Student: The target is a bacterial HTH hxlR-type domain-containing protein, with this sequence: MVNEAADDSEICCPSRLVLDRIGDKWSVLIVLNLGDGPKRFSELRGVLHHVTPKVLTYTLRGMERDGLLTRTVFAEVPPRVEYELTPLGHSLRPVMEPITTWAEEHVDEVLSLRKAHDTRSADEFAG

The starting design is a 63-residue minibinder: SNLSKSKLRELKEKLEDKQDELEILLAENLEDGENDEEEERKYIQKMEATQSMLQVIRRRLAA

Predicted starting complex, target first:
């Protein structure tokens, strides 16, 4: 590559865009919930508990911009909106599943270790 | 007298349709070069009210 410093910087910067998406809780849940086929906005709200409409809309816009899903508005009365993973979006599912499995299997241990750390920090401060 | 499950499912579908309609309006407002914060708040408020009703209906249908 003729652009050596840009190579390291470009690899880091472009990968960070994708890693930021993968690290976004709502993006992960959307990919996993669209794995079985297209869903309506209302259906996504139904399974993504406590997501606000603004957060969900922004997340879906970002995923569409990144080419991970398509948004289709059907001109019906009343209108219907569907979201569907692209082939690129589908390719993330096997990457995300092991990550979510690890998180589910280890969350109790992580929380326990966090509490132990916070207790030691508080005791050292007081002592 | 309890609402029947068929009437609850009918109401659920209408509310889901309303939620999608509000998303279209919200998304258009957000994608416009001129985001109207007052319109955004109105759509969000309606979407939250719709979601609250849907949550109640879904619980009744699951019972």
């Amino acid at each position: 590559m003729v652009n050596e410093a840009a190579d390291d910087s470009e690899i880091c910067c472009p990968s960070r865009l994708v890693l930021d998406r993968i690290g976004d809780k709502w993006s992960v849940l959307i990919v996993l919930n669209l794995g079985d086929g297209p869903k309506r906005f209302s259906e996504l709200r139904g399974v993504l508990h406590h997501v606000t409409p603004k957060v969900l809309t922004y997340t879906l816009r970002g995923m569409e911009r990144d080419g991970l899903l398509t948004r289709t508005v059907f001109a019906e009365v009343p209108p219907r909106v569907e979201y569907e993973l692209t082939p690129l979006g589908h390719s993330l599912r096997p990457v995300m599943e092991p990550i979510t499995t690890w998180a589910e299997e280890h969350v109790d241990e992580v929380l326990s270790l966090r509490k132990a750390h916070d207790t030691r920090s508080a005791d050292e401060f007081a002592g | 007298s309890n609402l029947s499950k068929s009437k609850l499912r009918e109401l659920k579908e209408k509310l889901e349709d309303k939620q999608d309609e509000l998303e279209i309006l919200l998304a258009e407002n957000l994608e416009d070069g001129e985001n109207d914060e007052e319109e955004e708040r109105k759509y969000i408020q309606k979407m939250e009210a719709t979601q609250s009703m849907l949550q109640v209906i879904r619980r009744r249908l699951a019972a």

Where do they meet?

Tutor: Every structure and outcome here comes from computation, not measurement. Two binder helices lie across a target surface that offers Phe41, Pro53, Pro78, Pro79 and Val81 for nonpolar packing, along with the positively charged Arg40, Arg45, Lys54, Arg61 and Arg71. Each step mutates the reference, meaning the best design so far, and is judged against it.

Student: The first mutation is I44Q, in helix 2, where the binder's Ile44 rests against the target's Pro53. What happens?

Tutor: The variant is a far poorer predicted binder, so the starting design remains the reference. It has no reliable placement on the target, leaving no new contacts to read. A polar amide is probably a bad substitute for hydrocarbon against a proline ring.

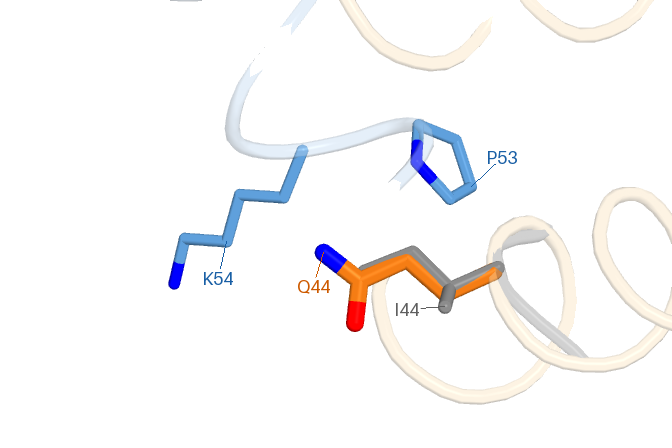
I44Q is overlaid on the earlier design's pose, with the old side chain gray, the new one orange, and the target's Pro53 and Lys54 blue. Only one of the repeated predictions is pictured each time, with dashes for its possible hydrogen bonds; the text follows the consensus of the predictions, so the two can differ.

Student: What about I24L? That helix 1 isoleucine contacts the target's Pro79 and Val81.

Tutor: It gives a better predicted binder, which becomes the reference. Leu24 only grazes the target's Arg71 and Val81, and the binder's Glu21 loses its packing against target Pro79. Leucine's different branching may fit more easily, but the contacts don't explain the gain.

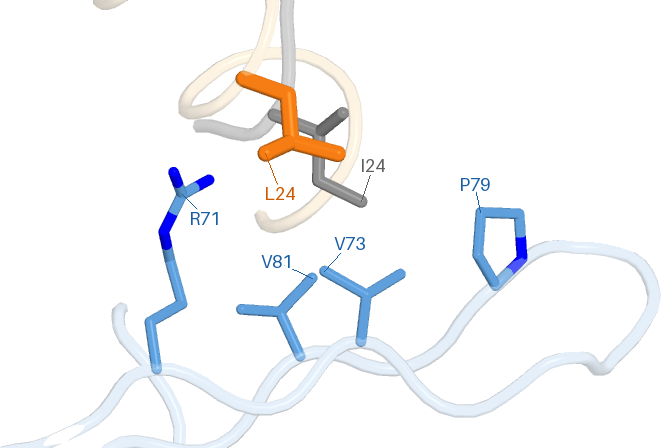
I24L is shown with the target's Arg71, Val73, Pro79 and Val81.

Student: With Leu24 in place, the binder's Ile44 just brushes the target's Pro53 and Lys54. How does I44Q fare here?

Tutor: It is again a far poorer predicted binder and is dropped. No trustworthy pose emerges, which suggests that even a light contact can belong to an important residue.

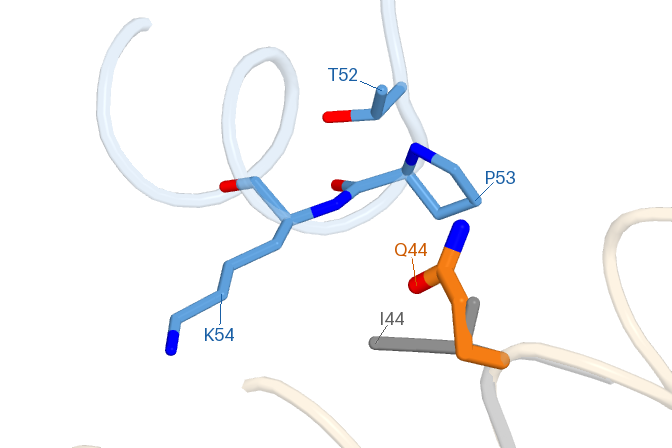
I44Q is overlaid on the earlier pose beside the target's Thr52, Pro53 and Lys54.

Student: Next is E21V in helix 1, where the glutamate lightly touches the target's Pro78 and Pro79.

Tutor: This is a better predicted binder, so the reference now carries I24L and E21V. Val21 sits against the target's Pro79. A compact nonpolar side chain probably suits that proline-bearing loop more than a carboxylate, which prefers water or a polar partner.

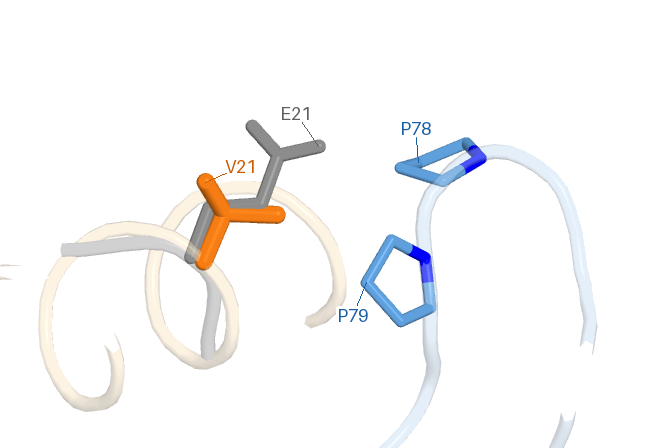
E21V is shown with the target's Pro78 and Pro79.

Student: And Q19K? The binder's Gln19, in helix 1, lies against the target's Phe41 and Ser42.

Tutor: The result is a far poorer predicted binder, and Gln19 stays. The variant's placement is too uncertain to give contacts. One possibility is that a positive charge is unwelcome so near the target's Arg45.

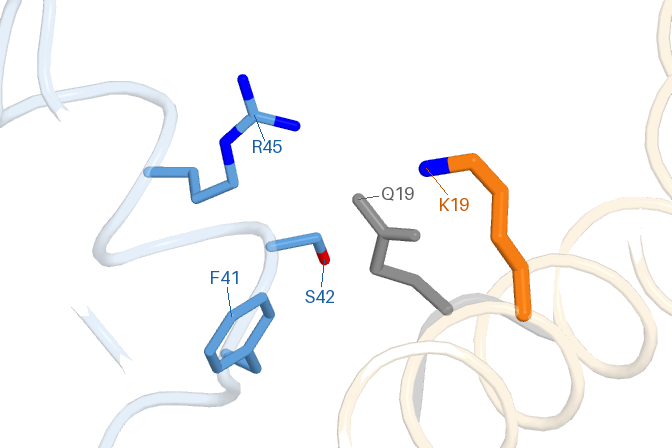
Q19K is shown with the target's Phe41, Ser42 and Arg45.

Student: A27T changes a helix 1 alanine that skims the target's Thr57, Arg61 and Arg71. What follows?

Tutor: It makes a poorer predicted binder and isn't kept. Thr27 skims the same residues, while the binder's Glu23 gains a salt bridge to target Arg71, so the contacts offer no clear cause. Threonine may be too bulky here, and it generally favors helices less than alanine does.

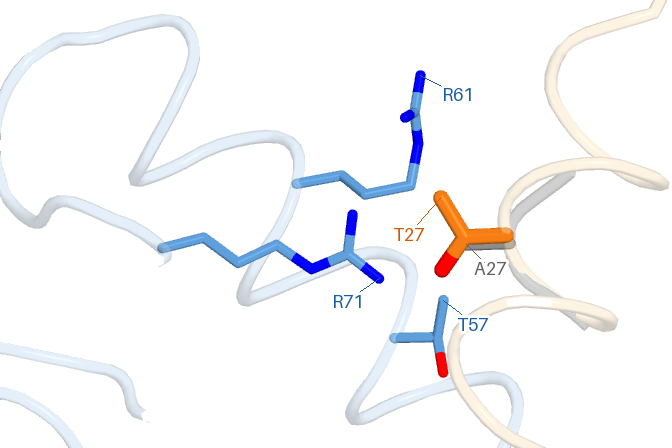
A27T is shown with the target's Thr57, Arg61 and Arg71.

Student: What does L26Y do? The helix 1 leucine rests on the target's Pro53.

Tutor: That variant is a far poorer predicted binder, so Leu26 remains. Tyr26 lies against the target's Lys54 and Thr57 instead. The binder's Leu24 and Ile44 gain packing with target Val73 and Lys54, respectively. However, binder Leu30 loses its packing with target Thr57, binder Glu40 its packing with Lys54, and binder Glu31 its salt bridge to target Arg61. The large ring seems to disturb its neighbors.

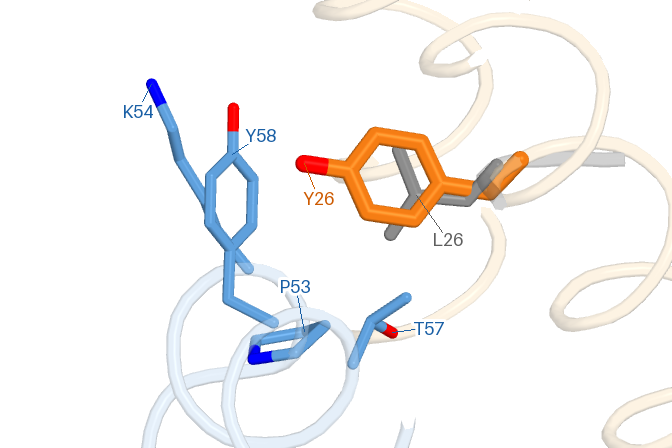
L26Y is shown with the target's Pro53, Lys54, Thr57 and Tyr58.

Student: I44Q now comes to the reference containing Val21, where the binder's Ile44 sits against target Pro53.

Tutor: Once more it is a far poorer predicted binder, with no dependable pose, and is discarded. The gains in helix 1 apparently can't make up for losing this isoleucine.

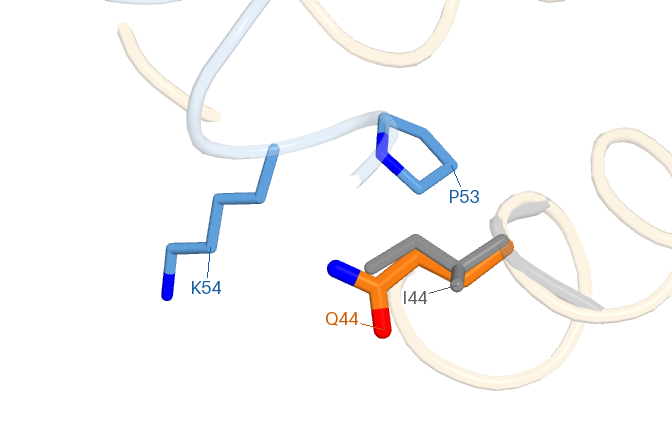
I44Q is overlaid on the earlier pose beside the target's Pro53 and Lys54.

Student: Then L26W puts tryptophan in place of the leucine on the target's Pro53. How does that go?

Tutor: A far poorer predicted binder results, leaving the reference unchanged. Like tyrosine, Trp26 meets the target's Lys54 and Thr57 instead of Pro53, and binder Leu24 picks up target Val73. The other losses seen with tyrosine don't recur, so leaving Pro53 is the likelier shared problem.

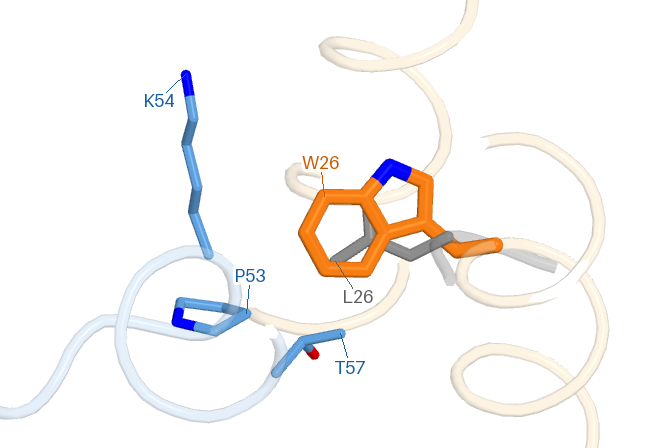
L26W is shown with the target's Pro53, Lys54 and Thr57.

Student: What about D17A? In helix 1, Asp17 forms a salt bridge with the target's Arg40 and contacts its Pro78.

Tutor: The mutant is a better predicted binder, and D17A joins I24L and E21V in the reference. Ala17 keeps the Pro78 contact without the salt bridge. The binder's Glu16 also loses its bridge to Arg40 but gains a hydrogen bond to target Ser42, and binder Arg58 now lies against target Glu43. Perhaps Asp17 is dispensable because the binder's Glu13 and Asp20 pair with Arg40 in this design, while alanine suits both the helix and the proline.

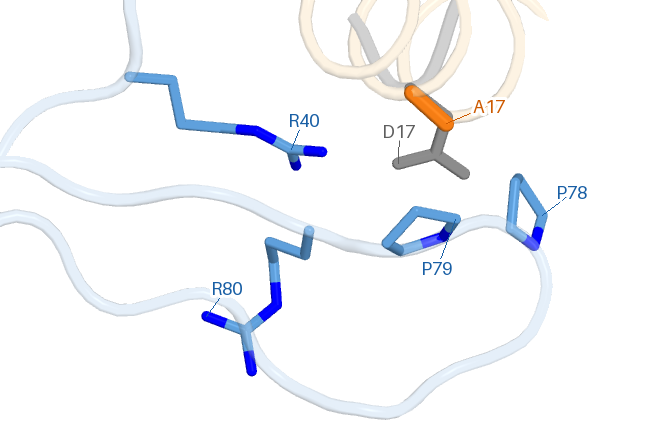
D17A is shown with the target's Arg40, Pro78, Pro79 and Arg80.

Student: On this reference, the binder's Leu26 still contacts target Pro53. What does L26Y give?

Tutor: It gives a poorer predicted binder, by a smaller margin than before, and leucine stays. Tyr26 again moves to the target's Lys54 and Thr57, and binder Ile44 gains packing with Lys54. The binder's Leu30, Glu40 and Arg58 lose packing with target Thr57, Lys54 and Glu43, respectively. Again, an aromatic ring appears to fit badly.

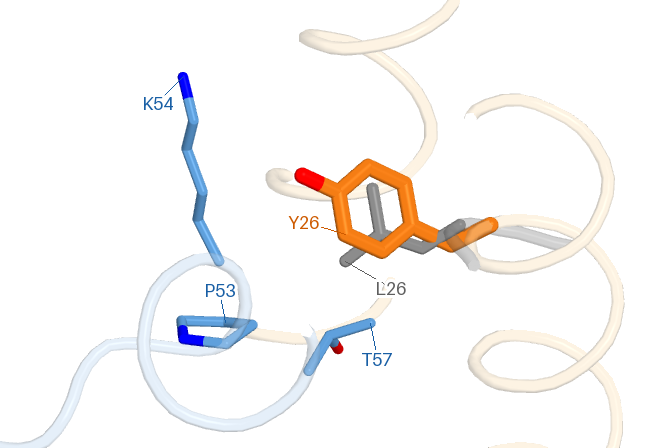
L26Y is shown with the target's Pro53, Lys54 and Thr57.

Student: And A27T, now that the alanine only brushes the target's Thr57 and Arg61?

Tutor: It is a poorer predicted binder here too, so Ala27 is retained. Thr27 presses against target Arg61, and binder Glu23 again gains its salt bridge to target Arg71. The added contacts don't account for the decline, which may reflect crowding or a less stable helix.

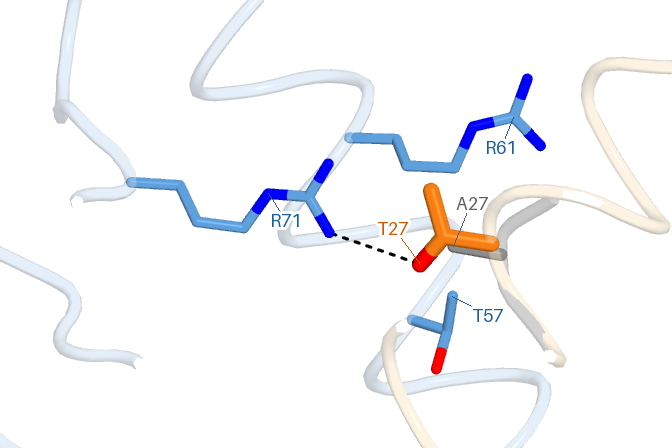
A27T is shown with the target's Thr57, Arg61 and Arg71.

Student: The next step is I44Q with Ala17 present. The isoleucine is still against the target's Pro53.

Tutor: This too is a far poorer predicted binder and is set aside. It has no reliable pose, as in every earlier background, which points to a need for nonpolar packing at this position.

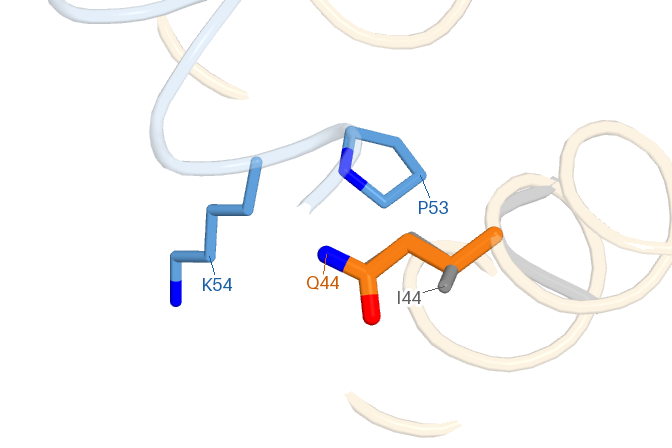
I44Q is overlaid on the earlier pose beside the target's Pro53 and Lys54.

Student: L54S replaces a helix 2 leucine that hardly reaches the target's Ser42. What is the effect?

Tutor: The design becomes a poorer predicted binder, so Leu54 stays. Ser54 makes no lasting target contact, and the binder's Arg58 loses its hydrogen bond to the backbone of target Ser42, along with its packing against Ser42 and Glu43. Leucine may help position Arg58, one helical turn away.

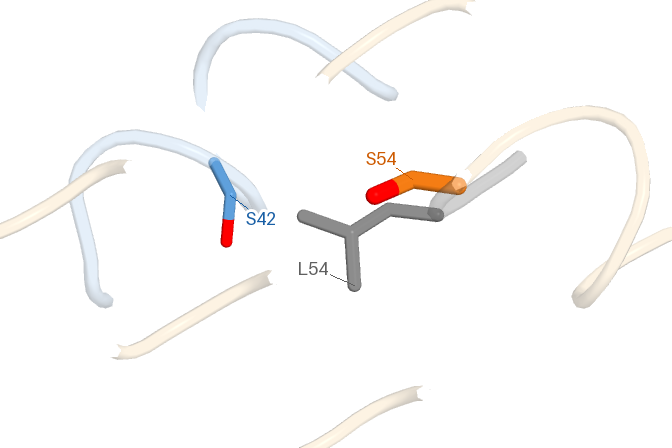
L54S is shown with the target's Ser42.

Student: How about E39K? That helix 2 glutamate has no consistent contact with the target.

Tutor: It is about as good a predicted binder as the reference, which keeps Glu39. Lys39 has no consistent contact either, which probably explains why reversing the charge matters so little.

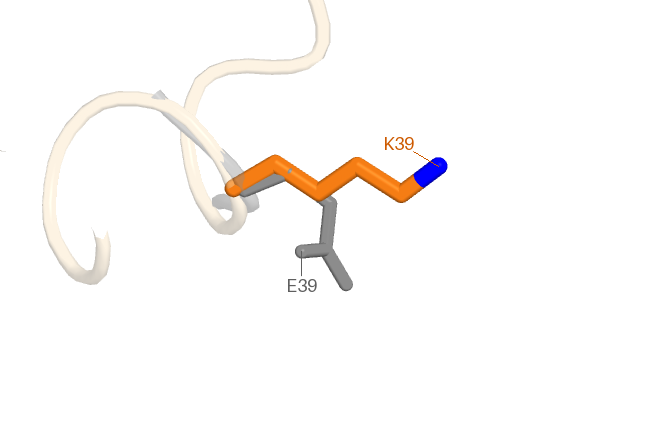
E39K is shown with no target residue near enough to draw.

Student: A27K puts lysine where the alanine grazes the target's Thr57 and Arg61. What happens?

Tutor: It yields a far poorer predicted binder and is rejected. Lys27 lies against the target's Arg71, bringing like charges together. Binder Glu23 gains its bridge to Arg71, but binder Glu31 loses its own to target Arg61, and the binder's Gln19 and Arg58 lose packing with target Phe41 and Ser42, respectively. Taken with threonine, this suggests limited room, with repulsion adding to the cost.

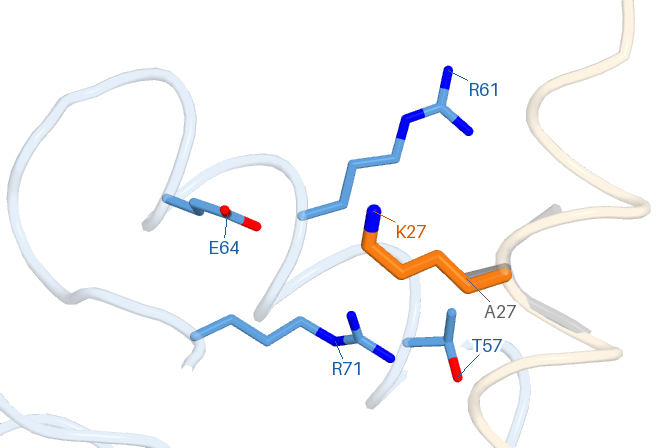
A27K is shown with the target's Thr57, Arg61, Glu64 and Arg71.

Student: And I44W, replacing the isoleucine on the target's Pro53 with tryptophan?

Tutor: That is a far poorer predicted binder, so Ile44 remains. Trp44 contacts the target's Pro53 and Lys54, but binder Glu48 loses its packing with Pro53. Farther off, binder Glu16 loses its packing with target Arg40 and its hydrogen bond to target Ser42. The position seems to need a suitable size as well as nonpolar character.

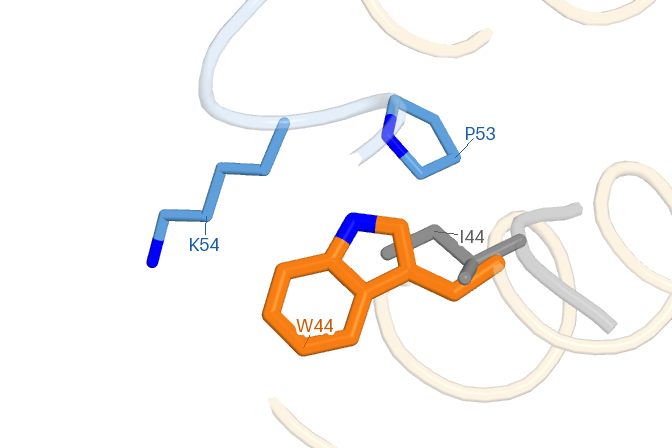
I44W is shown with the target's Pro53 and Lys54.

Student: Which design is best overall?

Tutor: The one carrying D17A, E21V and I24L. It is a far better predicted binder than the start, with a confidently modelled interface. Its sequence is: SNLSKSKLRELKEKLEAKQDVLELLLAENLEDGENDEEEERKYIQKMEATQSMLQVIRRRLAA

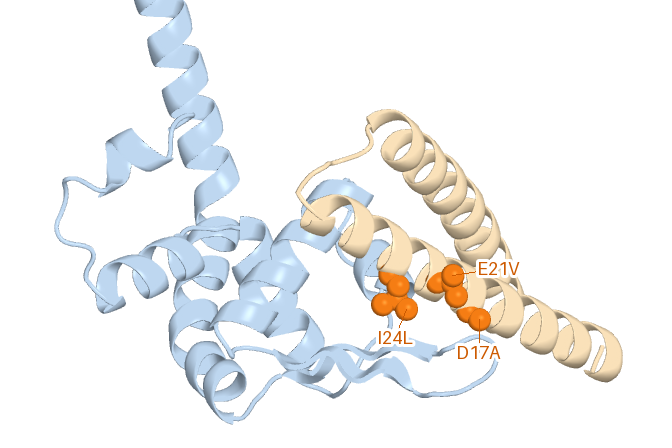
The final complex has the target in pale blue and the binder in pale orange, with side chains that differ from the start as orange spheres.

Student: So what does this target want from a binder?

Tutor: The predictions favor medium-sized aliphatic side chains around the target's Pro53, supplied by the binder's Leu26 and Ile44. They favor small or medium nonpolar residues along the target's Pro78, Pro79 and Val81, met by the binder's Ala17, Val21 and Leu24. They also favor keeping binder Ala27 small, Gln19 against target Phe41 and Ser42, and binder Leu54 beside its neighbor Arg58.

Around that packing, the binder's Glu13 and Asp20 pair with target Arg40, and its Glu31, Glu40 and Glu48 with target Arg61, Lys54 and Arg45, respectively, though no step tests those binder residues directly.

On the binder, the predictions argue against aromatic rings at 26, glutamine or tryptophan at 44, lysine at 19 or 27, threonine at 27 and serine at 54. An added contact or salt bridge does not by itself make a better predicted binder.